The target was the addiction module toxin RelE from an unclassified Candidatus Omnitrophota, possibly a single domain of it: MGRFYCFYYSLSSGRMPVKEFVESLESKTQGKFSCLRRLLEELGKELKQPHSKHLGSNIFELRFQSEVGTIRVLYFFWEDKVVMTNAFVKKSVKVPLKEIELAKQRREIFIGNQQEER

The starting design was a minibinder of 66 residues: QKHSREEVLEGMREFIVEARELRREAIRRGEKEAARAIQAMIKSLERENGVDFDEFLEAFVEVKDQ

In silico complex, binder last:
């Protein structure tokens, strides 16, 4: 079973929205995220509920608890990478369509940039 | 916001308790690859952080033999 490596999606400015979001959380929650990230790297596509869920269109969500509520991090697989596109606090049972569309948009940009480096 | 190493490690320890339960469940189901991956995750985090997470458990249960 091949190992995956987690990456934060970067905006053209160099900012990393998921990294910034996680760094704004409490230290204890950052520790939990670090473990969950490593588990995702080791299990890859075998990571299932309650920690991960397929949202359709090959977009996945990582889930963990914090003092501000359930955190969701959207991600996709590409080659040996897990690319984390956006993160937010759960406000409803369903993931907002806006967040899923943002993840898809960032996926297209990421893949396009990788293919230009051929 | 400033982060203390001890608070980060506390969060990791809490998740690792959960991860050990996931590993036991995987073993009960015969999911050998999942069990191996979970153990690899725990070992890798111990190496990265220079800690033995079982030492935290020892500190919590030491008083049971008074």
């Amino acid at each position: 079973m091949g190992r995956f490596y987690c990456f934060y999606y970067s905006l053209s400015s160099g900012r990393m929205p998921v990294k910034e979001f996680v760094e704004s959380l409490e230290s204890k929650t950052q520790g939990k995220f670090s473990c969950l990230r490593r588990l995702l790297e080791e299990l890859g596509k075998e990571l299932k509920q309650p920690h991960s869920k397929h949202l359709g269109s090959n977009i996945f969500e990582l889930r963990f608890q914090s003092e501000v509520g359930t955190i969701r991090v959207l991600y996709f697989f590409w080659e040996d990478k897990v690319v984390m596109t956006n993160a937010f606090v759960k406000k409803s049972v369903k993931v907002p369509l806006k967040e899923i569309e943002l993840a898809k948009q960032r996926r297209e940009i990421f893949i396009g940039n990788q293919q230009e480096e051929r | 916001q400033k982060h203390s190493r001890e608070e980060v490690l506390e969060g990791m320890r809490e998740f690792i308790v959960e991860a050990r339960e996931l590993r036991r469940e995987a073993i009960r189901r015969g999911e050998k690859e999942a069990a191996r991956a979970i153990q690899a995750m725990i070992k890798s985090l111990e190496r990265e952080n220079g800690v033995d997470f079982d030492e935290f458990l020892e500190a919590f249960v030491e008083v049971k033999d008074q």

The site centred on a helical stretch of the target, from Ser27 to Leu43, and on His51 in a loop beyond it. The binder's first helix lay against Ser27 and Lys28, paired its Glu14 with the target's Lys28 and Lys32, and set its Phe15 among Cys35, Leu36, Leu39 and His51. Its second helix met the target's Cys35, Arg38, Leu39 and Leu43.

All structures and binding outcomes described here were predicted by computation, and none was measured in an assay. Each variant was made from, and compared with, the best design up to that point, called the parent sequence.

## Variant 1: positions 41 and 44

With leucine in place of Met41 and arginine in place of Ser44, both in the second helix, predicted affinity increased. Leu41 lay against the target's Arg38 and Leu39, as methionine had. Ser44 had hydrogen-bonded to Arg38, whereas Arg44 formed a salt bridge with the target's Glu42, despite coming near the like charges of Arg3 and Arg38. The binder also shifted, bringing its Phe56 and Phe60 onto the target. Either the new charge pair or the less flexible leucine may have helped. Both edits were carried forward.

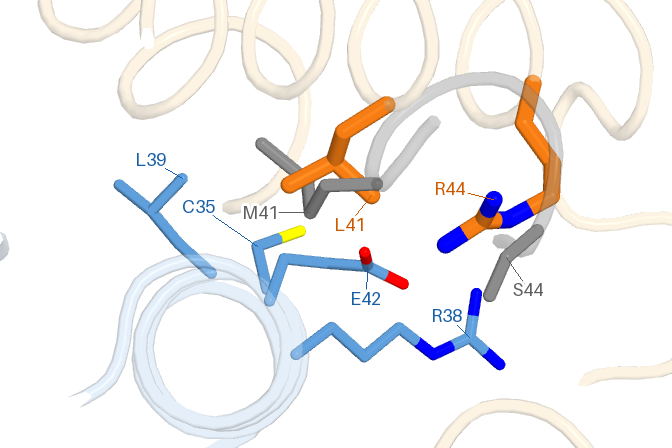
Leucine in place of Met41 and arginine in place of Ser44, with old side chains in gray, new ones in orange and the target's Cys35, Arg38, Leu39 and Glu42 in blue. The close-ups each come from a single predicted structure, whose polar contacts are dashed; the text counts only contacts that most of the models share.

## Variant 2: positions 3 and 7

Leucine in place of His3, in the N-terminal loop, and alanine in place of Glu7, in the first helix, sent computed binding up. His3 had only grazed the target's Ser27 and Gln30, while Leu3 settled against Ser27. Ala7 kept the contacts with Ser27 and Lys28 but removed a negative charge from beside the target's Glu26. Closer packing and relief from repulsion were both plausible causes. This variant became the parent sequence.

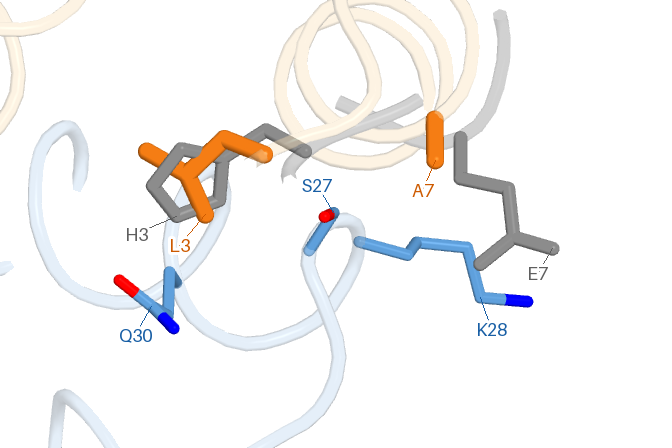
Leucine in place of His3 and alanine in place of Glu7, beside the target's Ser27, Lys28 and Gln30.

## Variant 3: positions 18 and 22

Aspartate in place of Glu18 and phenylalanine in place of Leu22 decreased predicted affinity. Both first-helix positions had faced the target's His51. Aspartate, one methylene shorter than glutamate, lost the hydrogen bond to it and found no stable partner. Phe22 touched Pro50 as well as His51, but the wider contact brought no net benefit. Neither edit was kept.

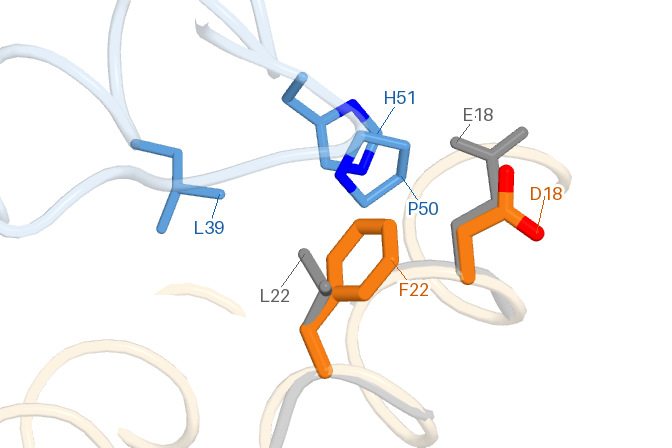
Aspartate in place of Glu18 and phenylalanine in place of Leu22, near the target's Leu39, Pro50 and His51.

## Variant 4: positions 11 and 22

Glutamine in place of Gly11 and tyrosine in place of Leu22 drove computed binding sharply down. No reliable binding arrangement emerged, so the new contacts were unknown. In the parent sequence, Gly11 had lightly brushed the target's Lys28, Gly31 and Lys32, and Leu22 had rested on His51. Both edits added bulk facing the target, which may have prevented the first helix from seating.

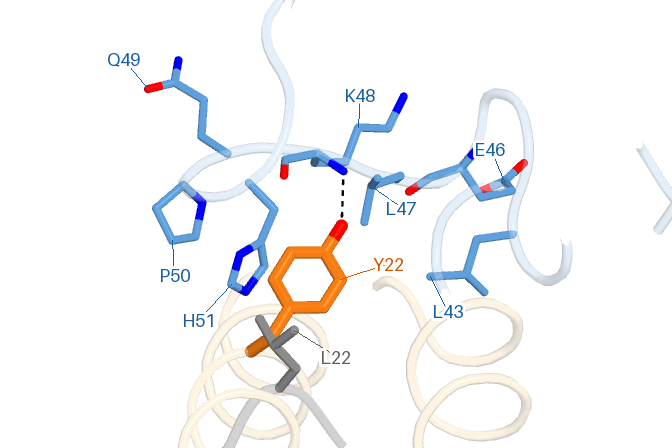
Tyrosine in place of Leu22, with the target's Leu43 and the stretch from Glu46 to His51.

## Variant 5: positions 38 and 62

Predicted affinity decreased steeply with arginine in place of Ile38 and leucine in place of Glu62. The complex could not be modelled with confidence. Ile38, in the second helix, had made a hydrophobic contact with the target's Leu43, a poor partner for a charged group. Glu62, in the C-terminal tail, had touched Phe110 and hydrogen-bonded to Gln114, which a leucine side chain cannot do. Either mismatch could have contributed.

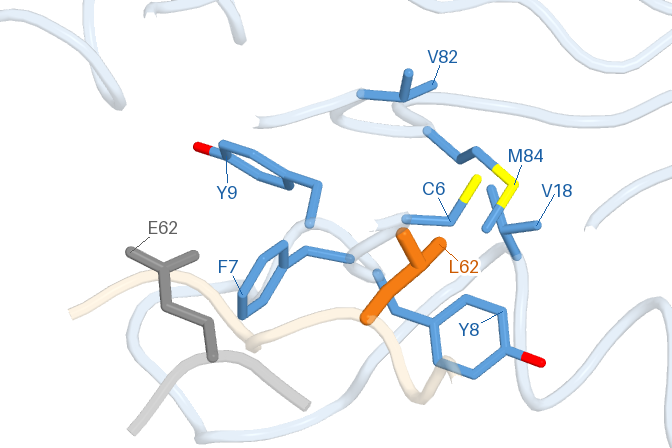
Leucine in place of Glu62, laid onto the parent sequence's pose near the target's Cys6 to Tyr9, Val82 and Met84.

## Variant 6: positions 7 and 18

When the binder carried tyrosine in place of Ala7 and serine in place of Glu18, computed binding went far down. Its placement on the target was too uncertain to interpret. A large ring may have been hard to fit where alanine had lain against the target's Ser27 and Lys28, and serine was probably too short to reach His51 as glutamate had.

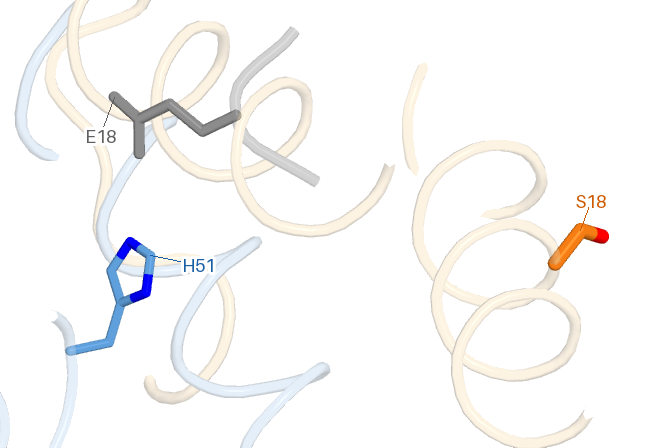
Serine in place of Glu18, laid onto the parent sequence's pose beside the target's His51.

## Variant 7: positions 57 and 62

Asparagine in place of Leu57, in the third helix, and glutamine in place of Glu62 left predicted affinity about level. Asn57 gave up leucine's contact with the target's Gln30. Gln62 left Phe110 and Gln114 and merely skimmed Phe7 and Tyr8. The binder moved, bringing its Phe53 against the target's Ser34. The lost contacts thus appeared dispensable or replaceable, and the parent sequence stayed as it was.

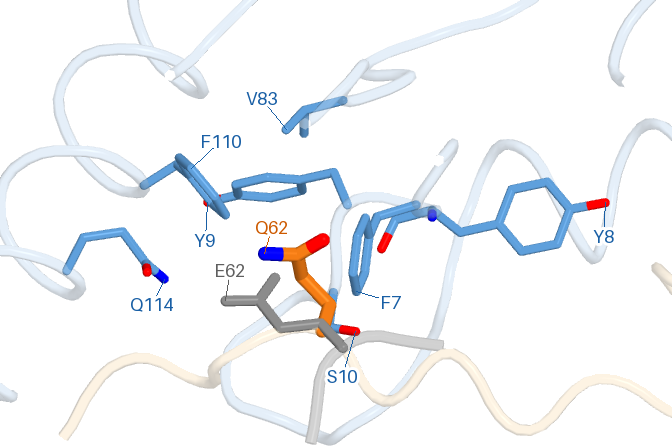
Glutamine in place of Glu62, with the target's Phe7, Tyr8, Phe110 and Gln114.

## Variant 8: positions 41 and 45

A large decrease in predicted affinity followed glutamine in place of Leu41 and methionine in place of Leu45. No dependable model of the complex was obtained. These leucines, a helical turn apart, had covered the target's Arg38 and Leu39 and its Cys35, respectively. Methionine preserved the nonpolar character, so the polar amide at position 41 seemed the likelier cause, though the edits were not separated.

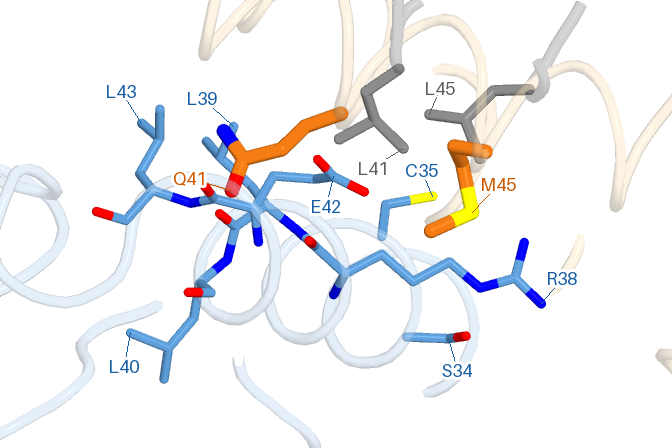
Glutamine in place of Leu41 and methionine in place of Leu45, laid onto the parent sequence's pose near the target's Cys35, Arg38 and Leu39.

## Variant 9: positions 4 and 48

Computed binding hardly moved with asparagine in place of Ser4 and isoleucine in place of Glu48. Position 4 kept its hydrogen bond to the target's Ser27, a backbone interaction that need not depend on the side chain. Ile48 lost glutamate's salt bridge to Arg38, and the binder's Arg44 parted from the target's Glu42. Salt bridges exposed to water often contribute little, which may explain the tolerance. The edits were not retained.

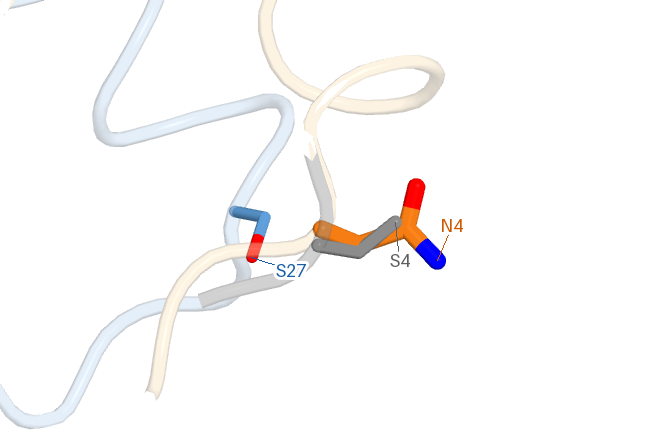
Asparagine in place of Ser4, beside the target's Ser27.

## Variant 10: positions 4, 12 and 19

Aspartate in place of Ser4, glutamine in place of Met12 and methionine in place of Ala19 together increased predicted affinity. Asp4 preserved the backbone hydrogen bond to the target's Ser27. Gln12 lay against Gly31 as well as Cys35, which methionine had already touched. Ala19 had made no lasting contact, but Met19 reached Leu39, and the binder's Phe15 regained a contact with His51. Fuller hydrophobic cover around Leu39 was a reasonable explanation, although no edit was tested alone. All three entered the parent sequence.

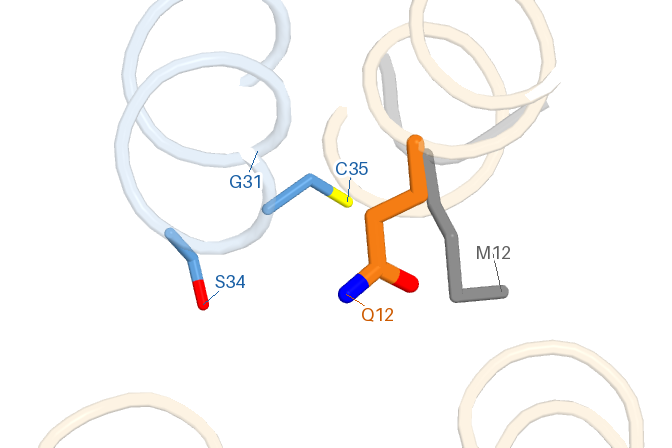
Glutamine in place of Met12, against the target's Gly31, Ser34 and Cys35.

## Variant 11: positions 41 and 64

With arginine in place of Leu41 and glutamine in place of Lys64, computed binding went down heavily. Arg41 touched the target's Leu39 and Leu43 but no longer Arg38, whose like charge may have repelled it. Lys64, in the tail, had rested on Phe7 and formed backbone-to-backbone hydrogen bonds with the target's strand at Cys6 and Tyr8; Gln64 touched only Met16. The binder was displaced, losing its hold on His51 through Glu18 and Leu22 and on Leu43 through Ile38.

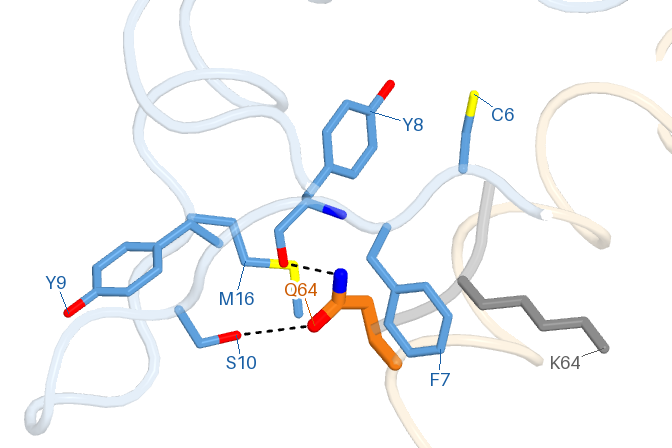
Glutamine in place of Lys64, with the target's Cys6 to Ser10 and Met16.

## Variant 12: positions 3 and 41

Glutamine in place of Leu3 and isoleucine in place of Leu41 greatly decreased predicted affinity. Gln3 lost leucine's packing against the target's Ser27 and Gln30, and the neighbouring Asp4 lost its hydrogen bond. Ile41 kept Leu39 but not Arg38. The binder shifted, separating its Glu18 from His51 and its Ile38 from Leu43. Isoleucine is about as hydrophobic as leucine but branches nearer the backbone, so any share it had in the loss was probably a matter of shape.

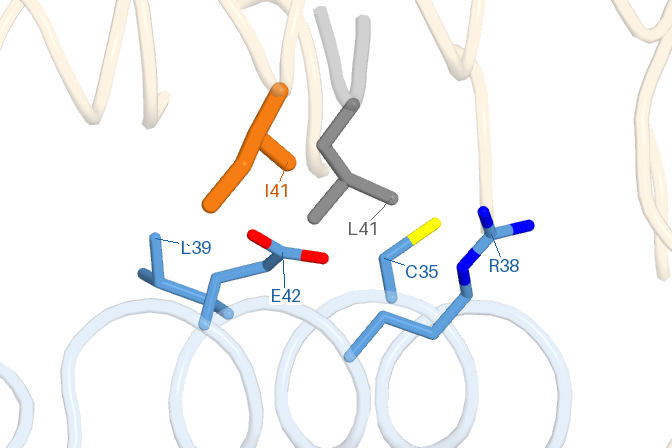
Isoleucine in place of Leu41, near the target's Cys35, Arg38, Leu39 and Glu42.

## Variant 13: positions 3 and 38

Computed binding went down by a wide margin with isoleucine in place of Leu3 and arginine in place of Ile38. Ile3 retained only a faint contact with the target's Ser27. Arg38 of the binder left the target's Leu43 and just reached Gln49 and Pro50. In the shifted complex, Met19 came off Leu39, and Glu18 and Leu22 came off His51. Together with variant 5, this suggested that position 38 was ill suited to a long, charged side chain.

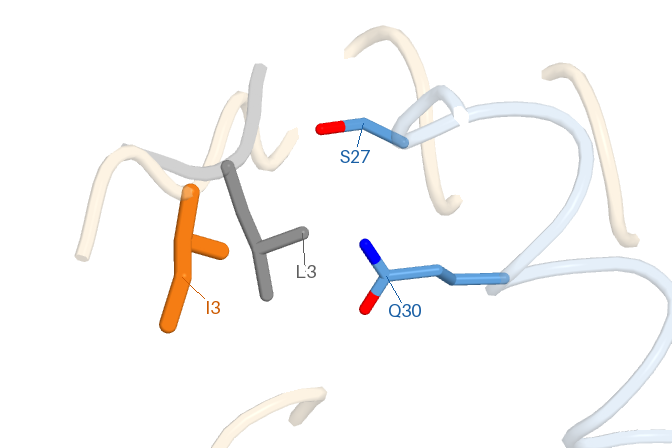
Isoleucine in place of Leu3, beside the target's Ser27 and Gln30.

## Variant 14: positions 8 and 41

Alanine in place of Val8 and glutamine in place of Leu41 produced a marked decrease in predicted affinity. Valine had packed against the target's Ser27, whereas the smaller alanine only brushed this region, and the binder's Ala7 lost Lys28. Gln41 touched Leu39 and Glu42 instead of Arg38 and Leu39. Looser packing on the first helix and a polar group against the target's leucine may both have been costly.

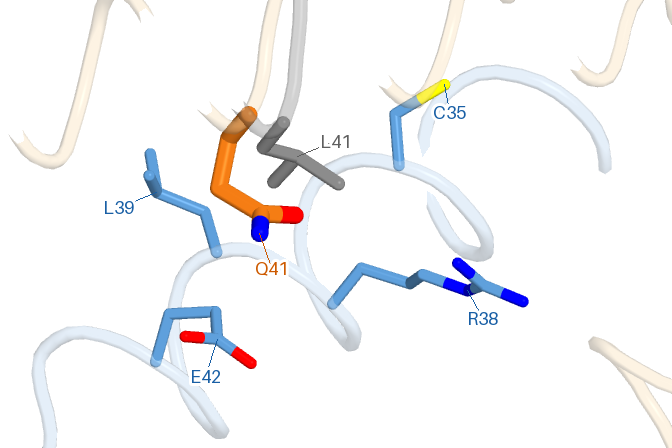
Glutamine in place of Leu41, with the target's Cys35, Arg38, Leu39 and Glu42.

## Variant 15: positions 62 and 65

Glutamine in place of Glu62 and phenylalanine in place of Asp65 left computed binding essentially unchanged. Glu62, by now only grazing the target's Arg37, gave way to a glutamine resting on Phe7. Asp65 had touched Met16, while Phe65 spread across Phe7, Lys81, Phe110 and Gln114. The binder's Lys64 meanwhile lost Phe7. The contacts did not explain why the added aromatic packing gained nothing, and the parent sequence was retained.

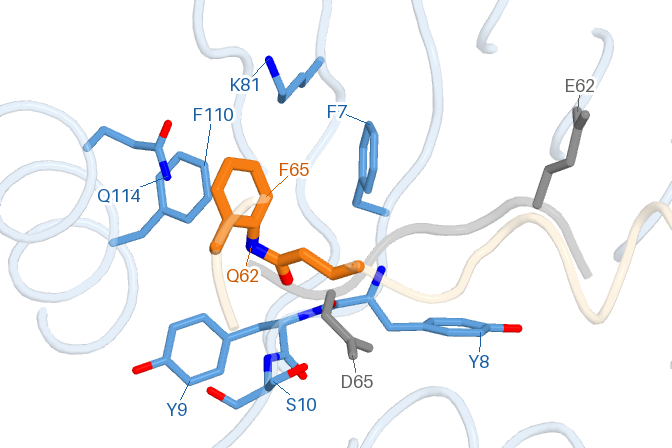
Glutamine in place of Glu62 and phenylalanine in place of Asp65, with the old binder laid onto the new pose near the target's Phe7, Lys81, Phe110 and Gln114.

## Variant 16: positions 18 and 22

Aspartate in place of Glu18 and phenylalanine in place of Leu22, now made in the newer parent sequence, decreased predicted affinity severely. Asp18 again failed to reach the target's His51. Phe22 contacted Leu39 and Leu47 in addition to His51. The penalty exceeded that in variant 3, perhaps because the ring now competed with the binder's Met19 for room at Leu39, though the contacts did not establish this.

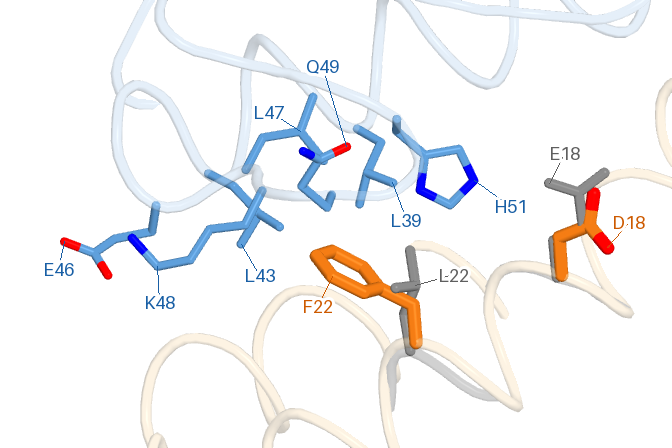
Aspartate in place of Glu18 and phenylalanine in place of Leu22, near the target's Leu39, Leu47 and His51.

## Variant 17: positions 34, 45 and 55

Predicted affinity held steady with leucine in place of Ala34, isoleucine in place of Leu45 and aspartate in place of Glu55. In the second helix, Leu34 turned a marginal contact with the target's Leu43 into real packing, and Ile45 covered Cys35 as leucine had. Position 55, in the third helix, had no persistent target contact with either acid. The hydrophobic additions and exchanges appeared to be tolerated without advantage, and none of the edits was carried forward.

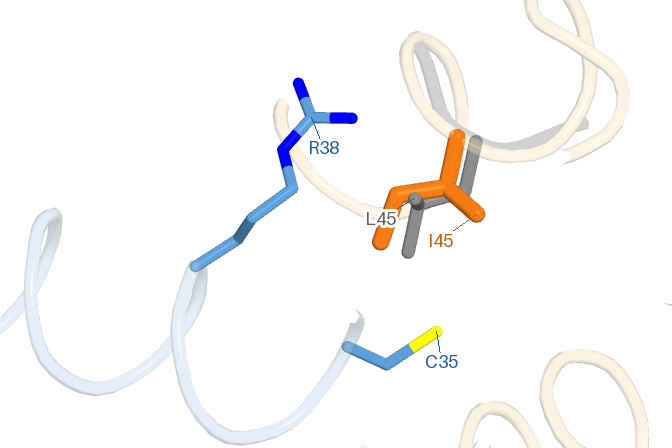
Isoleucine in place of Leu45, beside the target's Cys35 and Arg38.

## Variant 18: positions 12 and 45

Serine in place of Gln12 and isoleucine in place of Leu45 made little difference to computed binding. Ser12 only skirted the target's Gly31, Lys32 and Cys35, while Ile45 again lay against Cys35. Elsewhere, the binder's Ala59 gained a backbone hydrogen bond to the target's Arg37, and Val63 met Met84. Glutamine's packing therefore seemed inessential, unless those gains offset its loss. The parent sequence stood.

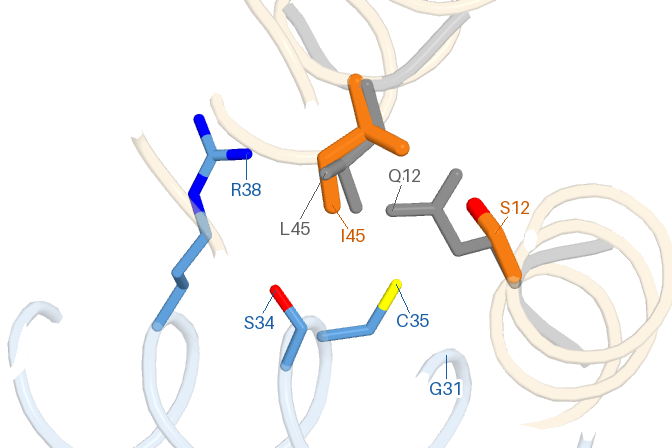
Serine in place of Gln12 and isoleucine in place of Leu45, with the target's Gly31, Ser34, Cys35 and Arg38.

## Variant 19: positions 14, 18 and 60

With glutamine in place of Glu14, lysine in place of Glu18 and glutamate in place of Phe60, predicted affinity stayed much the same. Gln14 touched the target's Lys32 but lost the salt bridges to it and to Lys28. Lys18 packed against His51 instead of hydrogen-bonding to it. Glu60, in the third helix, gave up phenylalanine's packing on Gln30 and Ser34 and the backbone hydrogen bonds to Ser34 and Arg37. The binder shifted, and its Gln12 gained a hydrogen bond to Ser34. The contacts left it unclear why so many losses cost so little. These edits were not adopted.

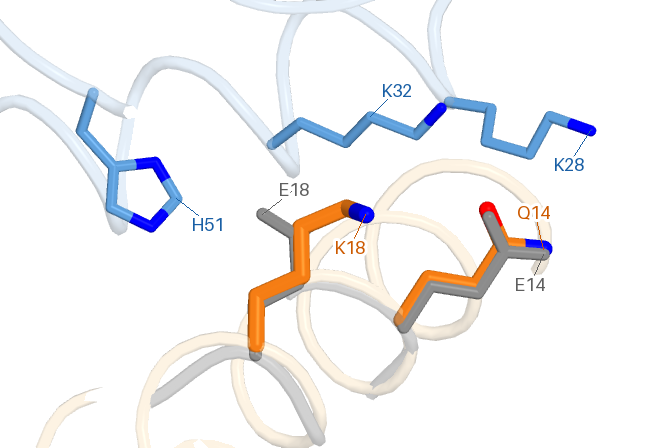
Glutamine in place of Glu14 and lysine in place of Glu18, near the target's Lys28, Lys32 and His51.

## The resulting design

Variant 10 was the best overall, with a confidently modelled interface and a predicted affinity far above that of the starting design. It carried Leu3, Asp4, Ala7, Gln12, Met19, Leu41 and Arg44 as its edits.

Its sequence was: QKLDREAVLEGQREFIVEMRELRREAIRRGEKEAARAIQALIKRLERENGVDFDEFLEAFVEVKDQ

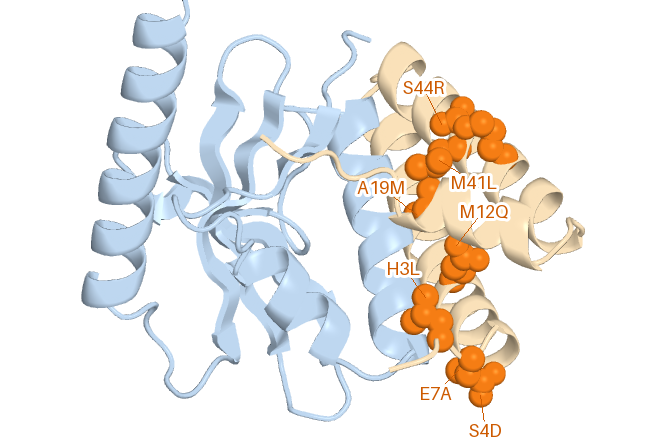
The whole final complex, with the target in pale blue, the binder in pale orange and the side chains that differ from the start as orange spheres.

## What the target wanted from a binder

The predictions favored hydrophobic cover of the target's Cys35, Leu39 and Leu43, supplied by the binder's Phe15, Met19, Ile38, Leu41 and Leu45. Position 41 seemed the most exacting: every variant with glutamine, arginine or isoleucine there showed a large fall in computed binding, although each carried another edit. Position 45 accepted isoleucine, while arginine at position 38 was disfavored.

Around the target's Ser27 and Lys28, the predictions favored Leu3, a small uncharged residue at position 7 and Val8, with a backbone hydrogen bond from position 4. Added bulk at position 7 or 11 appeared risky. At His51 they favored Leu22 over an aromatic ring, and a side chain at position 18 long enough to make contact, whether glutamate or lysine.

Charge pairing appeared more negotiable. The salt bridges from the binder's Glu14, Arg44 and Glu48 were each lost in a variant with little predicted cost. The tail lay along the target's strand from Cys6 to Tyr8 and tolerated glutamine at position 62 and phenylalanine at 65, while the variant that lost the backbone pairing at Lys64 fared poorly. Overall, the predictions favored well-fitted nonpolar side chains on the first two helices, and disfavored polar or charged groups where those helices met the target's leucines.